# Designing a minibinder against a DUF6883 domain-containing protein

The target, a DUF6883 domain-containing protein from the Terrabacteria group (possibly just one domain of it): MNAPARLEFPIAKAQYLFSSAAEAGVGGDKQKFWREVMGFESPEAIRDAIIAQISLELLQPVGQNDYGERYQAIILVTGRSGVSWQIRTGWIVLFGEDIARFVTAFPQRFGRQQ

The starting minibinder, 63 residues long: MTRTEKIISDFREFVRQQKASGKWNPEDESIEDARFRFEEAFGISTFDVPEFEEFLDQLAKEV

The predicted pose of the binder on its target:
């Protein structure tokens, strides 16, 4: 009933993960992680890797905010470098909608595999 | 107030607060950086919000 019916992940969100440090130095850790640690070569590759591992069944509700119902999913993503990390993904279902819209993604505090 | 108007209003206030506190500096950082911080902090997506891109373009000129 309250579960979202589909996912949306705009390419601009992947572009931010891919290039954030290049514009202003803010969030440099994001660019370094996705491009250097994981070895993704494009924003599209990041989005594809996340989408390949995400599913509606993995979304766990984590409470409401002023805009809607928040969800998260922790997924295992393997980069072009062959390195795998547990990635926490954040999603929002705006009130009155049934679409989980991508908010952000980042490595788990203890998500690095060795 | 429509959902779009609320989101725009909240983002404008967020940018004002970030600038006033020194956490976001328009001379060194983009409005898109502020947009993504807003989304992470408030748990929202603005990319399918009508009129938001036009609003961003205008706000970037003001700051």
């Amino acid at each position: 009933m309250n579960a979202p019916a589909r996912l949306e992940f705009p390419i601009a969100k992947a572009q931010y993960l891919f290039s954030s440090a290049a514009e202003a130095g803010v969030g440099g850790d994001k660019q370094k992680f996705w491009r250097e640690v994981m070895g993704f070569e494009s924003p599209e590759a990041i989005r594809d890797a996340i989408i390949a591992q995400i599913s509606l069944e993995l979304l766990q509700p984590v409470g409401q905010n002023d805009y809607g119902e928040r969800y998260q999913a922790i997924i295992l993503v393997t980069g072009r470098s062959g390195v795998s990390w547990q990635i926490r993904t954040g999603w929002i279902v705006l009130f009155g909608e049934d679409i989980a819209r991508f908010v952000t993604a980042f490595p788990q505090r203890f998500g690095r595999q060795q | 107030m429509t959902r779009t108007e609320k989101i725009i209003s909240d983002f404008r206030e967020f940018v004002r607060q970030q600038k006033a506190s020194g956490k976001w500096n328009p001379e060194d950082e983009s409005i898109e950086d502020a947009r993504f911080r807003f989304e992470e902090a408030f748990g929202i997506s603005t990319f399918d919000v009508p009129e938001f891109e036009e609003f961003l373009d205008q706000l970037a000129k003001e700051v």

The site on the target combines helix residues A12, K13, Y16 and K30, strand residues E8, N65, I92, L94 and R101 to T104, and loop residues P10, D66, Y67 and F95. All structures and outcomes here are computed predictions, and none comes from an experiment.

Each step mutates the parent, meaning the best design so far, and only a predicted gain is carried forward. The starting design has no reliable placement on the target.

## The binder's second helix and adjoining loop

Step 1. What does F42R do in the binder's second helix?

Prediction: A loss. An aromatic ring gives way to a long, positively charged side chain, but neither version docks convincingly, so no contact explains the result.

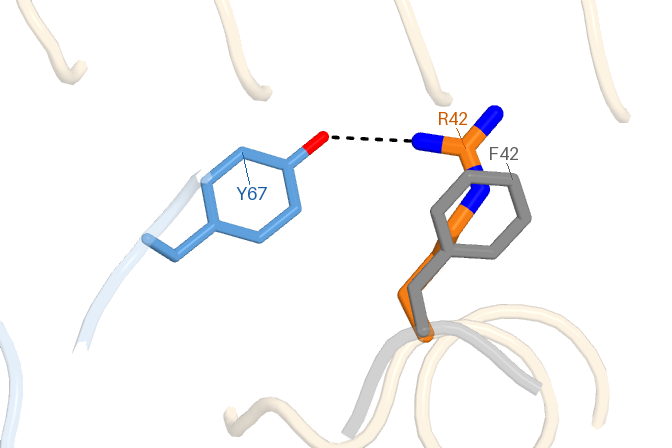
F42R beside target Y67, with the old side chain in gray, the new one in orange and the target in blue. In every panel, a dashed line is a polar contact in that particular model; the description keeps to bonds found in a majority of the models.

Step 2. How does the binder fare with F47Q in its loop?

Prediction: It takes a loss. Glutamine puts a polar amide where a nonpolar ring was. The ring may be useful, though its partners cannot be identified while the placement is uncertain.

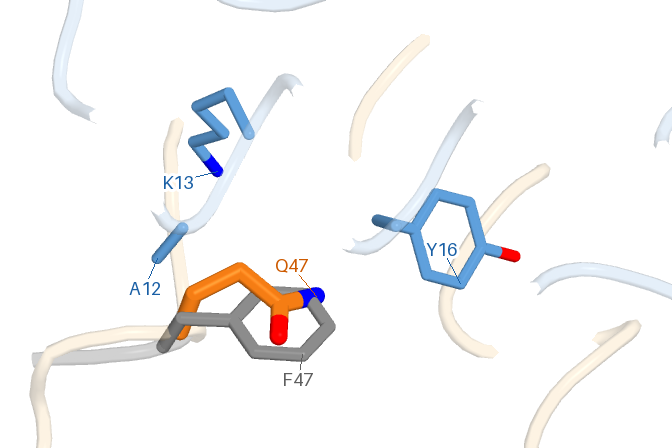
F47Q near target A12, K13 and Y16, with the parent laid onto the new pose.

Step 3. What comes of F42I+S45M, in the second helix and loop?

Prediction: The pair brings a loss. A branched aliphatic group replaces the ring, and methionine replaces a small polar residue. The binder still lacks a dependable pose, and the two effects cannot be separated.

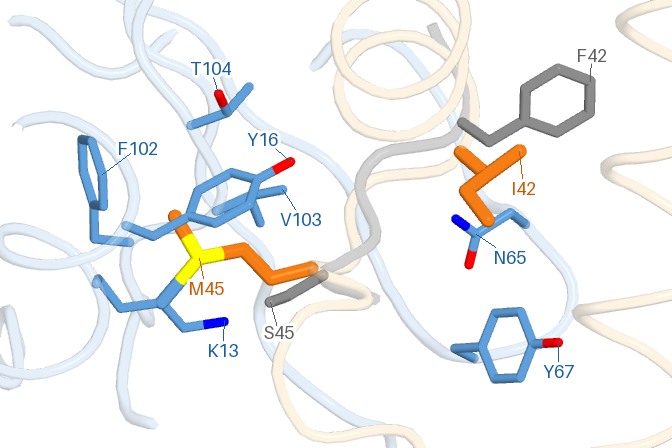
F42I+S45M near target K13, Y16, N65, Y67 and F102 to T104, with the parent laid onto the new pose.

Step 4. What is the effect of D33L in the second helix?

Prediction: This too is a loss. Trading a carboxylate for a hydrophobic side chain leaves the docking unresolved, with no contacts to interpret.

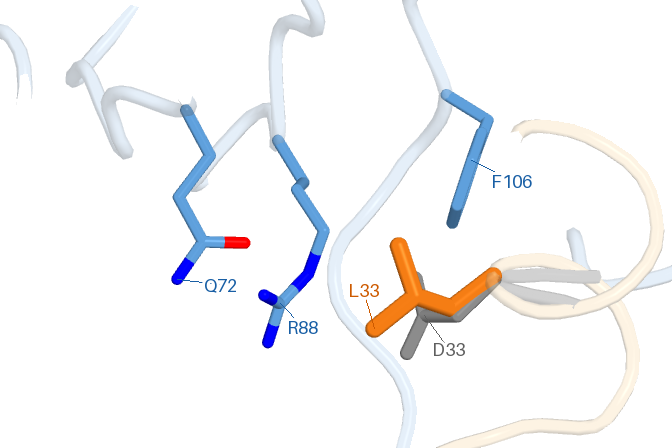
D33L near target Q72, R88 and F106, with the parent overlaid on the new pose.

Step 5. How does the loop mutation F47Y compare with the parent?

Prediction: A loss, although tyrosine keeps the ring and adds only a hydroxyl. The position may prefer a wholly nonpolar side chain, but there is no trustworthy pose to check this against.

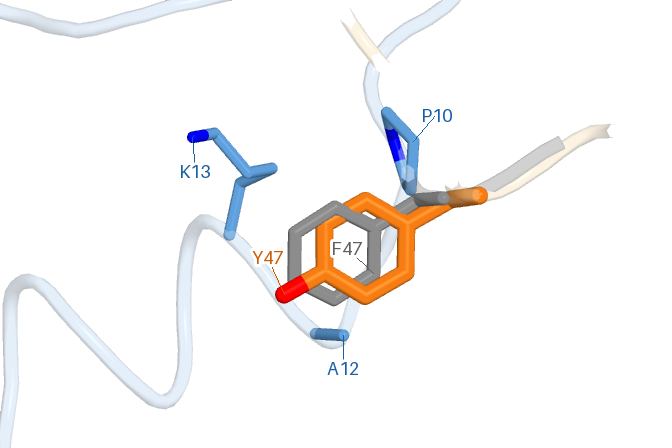
F47Y with target P10, A12 and K13.

Step 6. What happens with F36K in the second helix?

Prediction: The result is a loss. Lysine replaces a hydrophobic ring with a flexible, charged chain. Neither design is placed with confidence, so the cause stays open and the starting design remains the parent.

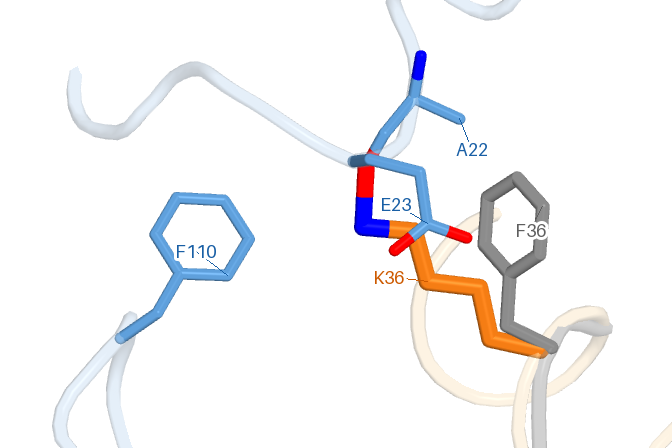
F36K near target A22, E23 and F110, with the parent laid onto the new pose.

Step 7. What does E39I do in the same helix?

Prediction: A gain, and this variant becomes the parent. The binder now has a credible pose, in which I39 only grazes target Y16 and V103. So light a contact hardly explains the change, and removing glutamate may matter as much as adding isoleucine.

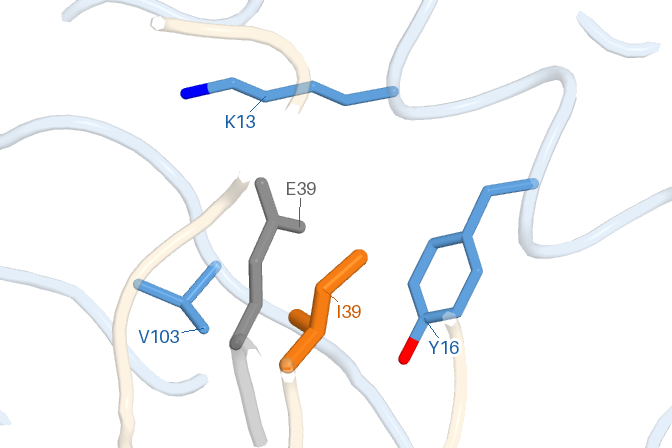
E39I with target K13, Y16 and V103.

## The binder loop, from target Y67 to K13

Step 8. How does the loop respond to I44V+D48N+V49I?

Prediction: With a large loss. In the parent, binder I44 rests against target Y67 and I92, D48 forms a salt bridge with target K13, and V49 has no lasting contact. The variant can no longer be placed reliably. Losing the charge pair is a plausible cause, but three simultaneous mutations cannot establish it.

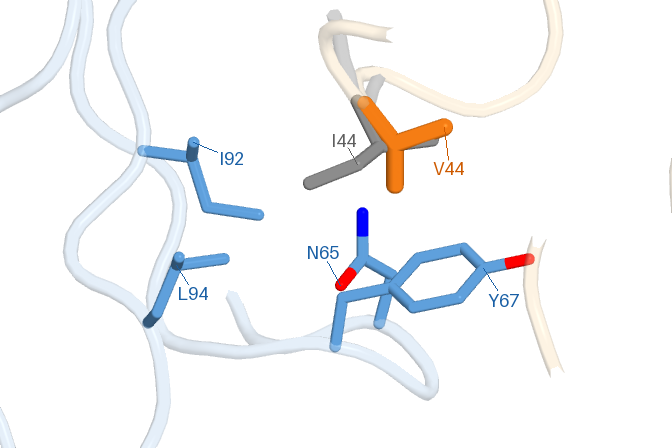
I44V near target N65, Y67, I92 and L94, with the variant laid onto the parent's pose.

Step 9. What does I44V do by itself?

Prediction: Essentially no change, so the parent keeps I44. Valine is one carbon smaller, yet lies against target Y67 and I92 just as isoleucine does. The loss in step 8 therefore seems to require one or both of the other mutations.

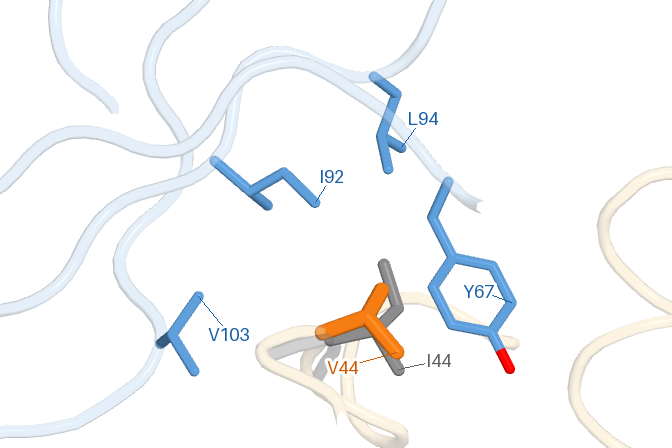
I44V with target Y67, I92, L94 and V103.

Step 10. What does F47Q do now that the parent carries I39?

Prediction: It causes a large loss. Binder F47 sits against target K13 and Y16, whereas the glutamine variant has no dependable pose. A phenyl ring can cover both the hydrocarbon stem of a lysine and part of a tyrosine ring, a job for which an amide is probably ill suited.

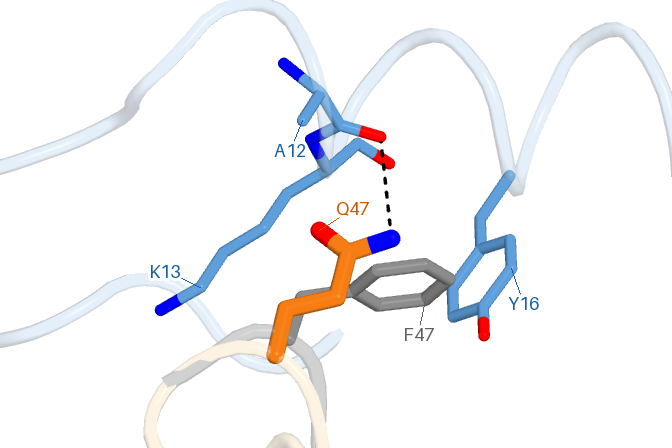
F47Q with target A12, K13 and Y16.

Step 11. And what of F47H at the same position?

Prediction: Again the loss is large. The phenylalanine contacts with target K13 and Y16 go, and the docking becomes uncertain. Histidine is aromatic but smaller and more polar. Taken with the glutamine and tyrosine results, this suggests that the position needs a nonpolar ring.

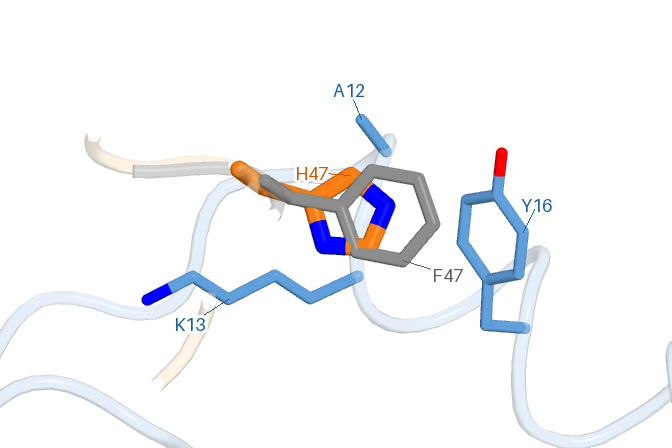
F47H with target A12, K13 and Y16.

## The target surfaces around L94 and Y16

Step 12. What follows from R3S in the binder's first helix?

Prediction: A loss. Binder R3 leans on target L94 and hydrogen bonds to the backbone of target F95, while serine holds no steady contact. The salt bridge from binder K6 to target D66 also disappears. Serine is probably too short to hold this end of the helix against the target.

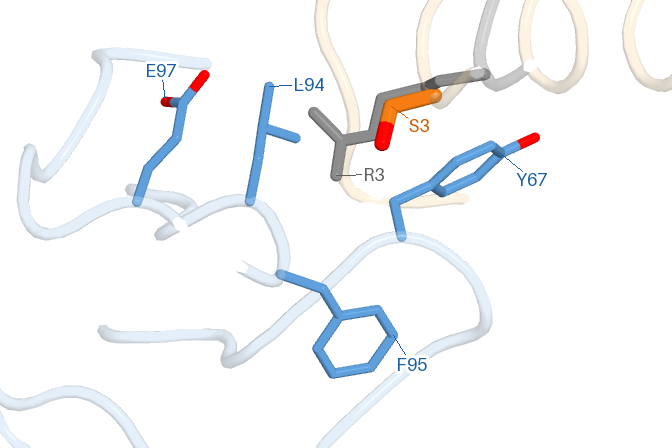
R3S with target Y67, L94, F95 and E97.

Step 13. How does the second helix take D33Y+I39V+E40M?

Prediction: The combination gives a large loss. In the parent, D33 just brushes target A22 and E23, and I39 is similarly light on target Y16 and V103. Binder E40 does much more, hydrogen bonding to target Y16, pairing with K30 and lying against T104.

The variant has no reliable placement. Methionine cannot reproduce the polar contacts of glutamate, which makes E40M a natural suspect, but no variant tests it alone.

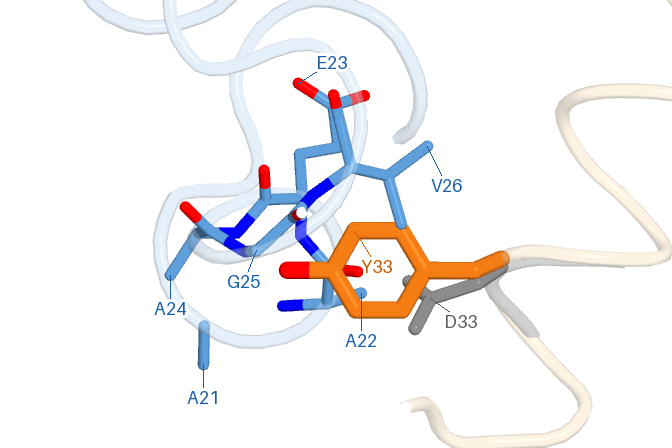
D33Y near target A21 to V26, with the variant laid onto the parent's pose.

Step 14. What does I44Y do in the loop?

Prediction: It produces a loss. Binder I44 touches target Y67 and I92, and tyrosine keeps Y67 but exchanges I92 for L94. Binder R3 also loses its hydrogen bond to the target F95 backbone. Since valine is tolerated here, the bulkier ring may be crowding the area where R3 meets the target.

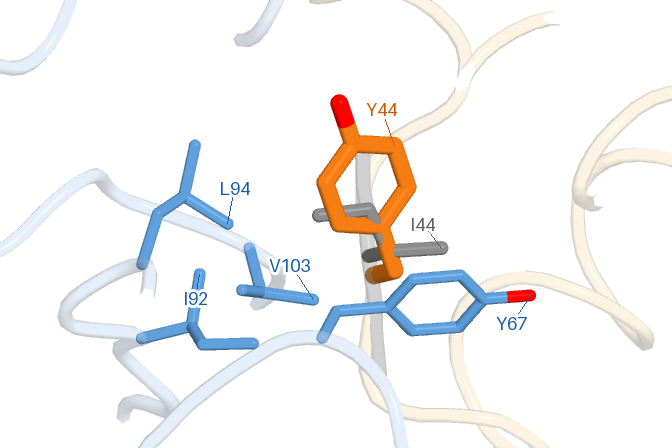
I44Y with target Y67, I92, L94 and V103.

Step 15. What comes of R3L+I44V, in the first helix and loop?

Prediction: A gain, and both mutations join E39I in the parent. Binder L3 gives up arginine's hydrogen bond to target F95, but keeps L94 and adds Y67. V44 retains the contacts with target Y67 and I92, and binder G43 gains a backbone hydrogen bond to target N65.

I44V alone makes no real difference to the same parent in step 9, which points to R3L, at least alongside valine. Leucine plausibly suits the nonpolar surface formed by the target's leucine and tyrosine ring.

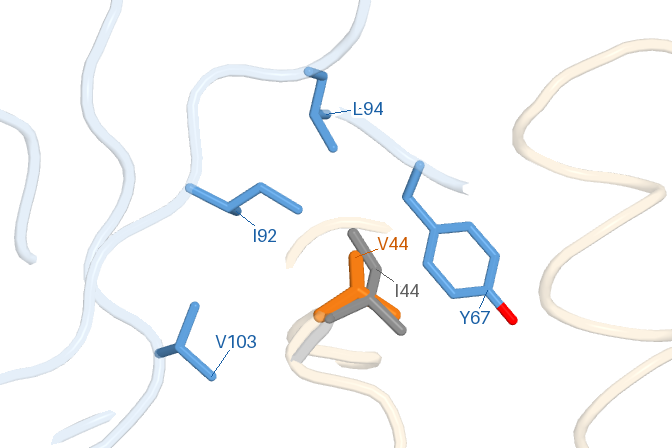
I44V with target Y67, I92, L94 and V103.

## The target's K13 helix and neighboring strands

Step 16. What is the effect of I39D+D48N+D57E, spread over the second helix, loop and third helix?

Prediction: Together they bring a gain, and all three are kept. Binder position 39 trades its packing against target Y16 and V103 for a salt bridge with K13. Position 48 gives up salt bridges with target K13 and R101 and instead hydrogen bonds to E8, an acid that a neutral amide can approach without repulsion. Position 57 has no persistent contact before or after.

The binder also shifts on the target. Its F36 now meets target A12 and K13 and its S45 meets R101, while its V44 leaves I92 and its F47 leaves Y16. Moving the acidic partner of target K13 from loop to helix may favor this arrangement, but no single mutation can be credited.

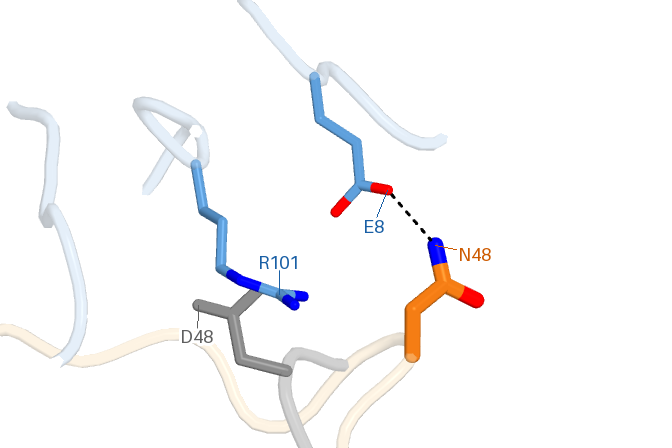
D48N near target E8 and R101, with the parent laid onto the new pose.

Step 17. How does F42R fare in the second helix of this parent?

Prediction: About level, so F42 stays. Both residues lie against target Y67 and make a backbone hydrogen bond to N65. Arginine adds a hydrogen bond to target Y67, and binder D10 comes against that ring too, with no net benefit. The same mutation is a predicted loss in step 1, so its effect depends on the rest of the binder.

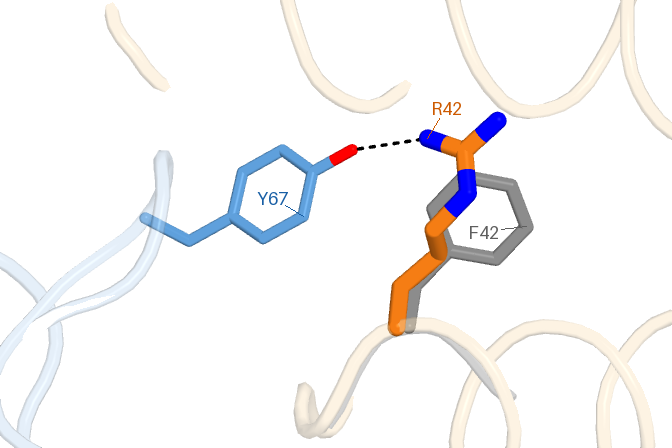
F42R with target Y67.

Step 18. What does the loop mutation V49I do alone?

Prediction: It yields a gain and is carried forward. Valine and the slightly larger isoleucine both only skim target L94 and R101, so the contacts do not explain why. The parent now holds all three mutations from step 8, where they give a large predicted loss. One possible difference is that binder D39 now supplies a partner for target K13.

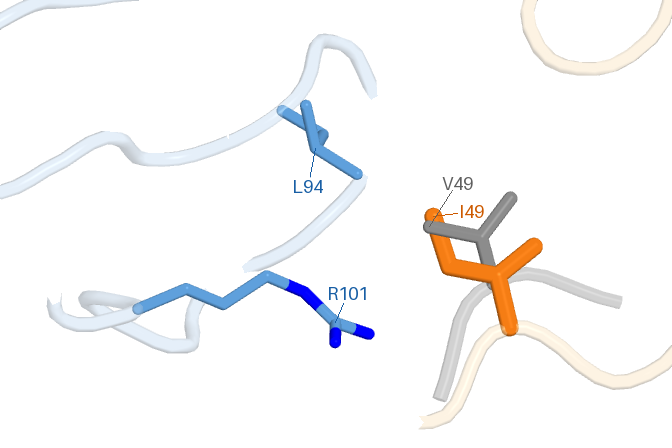
V49I with target L94 and R101.

Step 19. What happens with F36L in the second helix?

Prediction: A gain, and leucine is kept. Binder F36 contacts target A12, K13 and Y16, and L36 retains the latter two. Nearby, binder D39 now packs against target K13, and binder E40 against target Y16. A smaller side chain that stays hydrophobic, unlike the lysine of step 6, may let the helix settle more snugly.

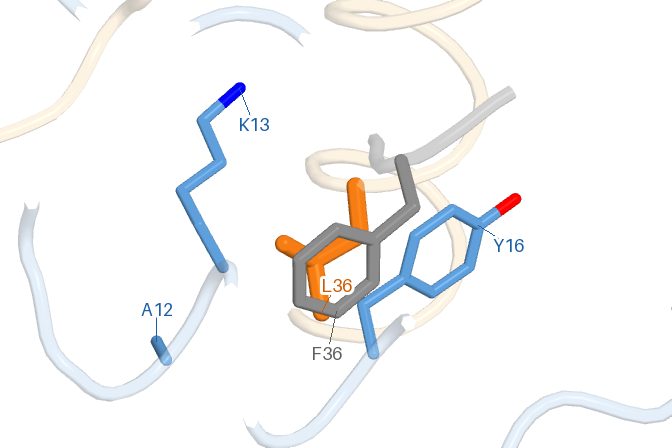
F36L with target A12, K13 and Y16.

## The whole interface

The best design overall comes from step 19: MTLTEKIISDFREFVRQQKASGKWNPEDESIEDARLRFDEAFGVSTFNIPEFEEFLEQLAKEV

It carries R3L+F36L+E39D+I44V+D48N+V49I+D57E, shows a large predicted gain over the start, and has a confidently modelled interface.

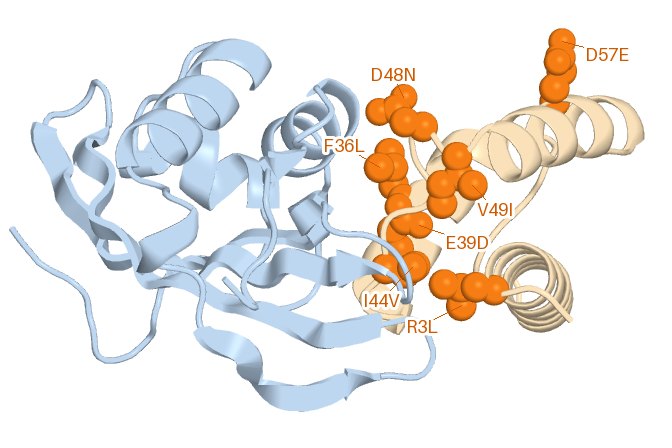
The final complex, with the target in pale blue, the binder in pale orange and side chains that differ from the start as orange spheres.

Around target Y67, the predictions favor medium-sized nonpolar side chains. Binder L3 covers target Y67, L94 and F95, while binder K6, I7, F42 and V44 also gather on Y67 and D10 hydrogen bonds to it. Binder F42 and G43 add backbone hydrogen bonds to target N65. Position 44 accepts valine or isoleucine, and position 42 tolerates arginine in a well-placed parent.

Around target K13 and Y16, they favor hydrophobic packing flanked by acids. Binder F47 lies on target P10, A12 and K13, with a backbone hydrogen bond to R101, and binder L36 lies on K13 and Y16. Binder D39 pairs with target K13, while E40 pairs with target K30 and hydrogen bonds to Y16 and T104. In the loop, binder S45 meets target R101, N48 offers an amide to target E8, and isoleucine is preferred to valine at 49.

The predictions disfavor a more polar replacement for binder F47, serine at 3 and a bulky ring at 44. Less directly, because the evidence comes from combined mutations, they argue against removing binder E40 or leaving target K13 without an acidic partner.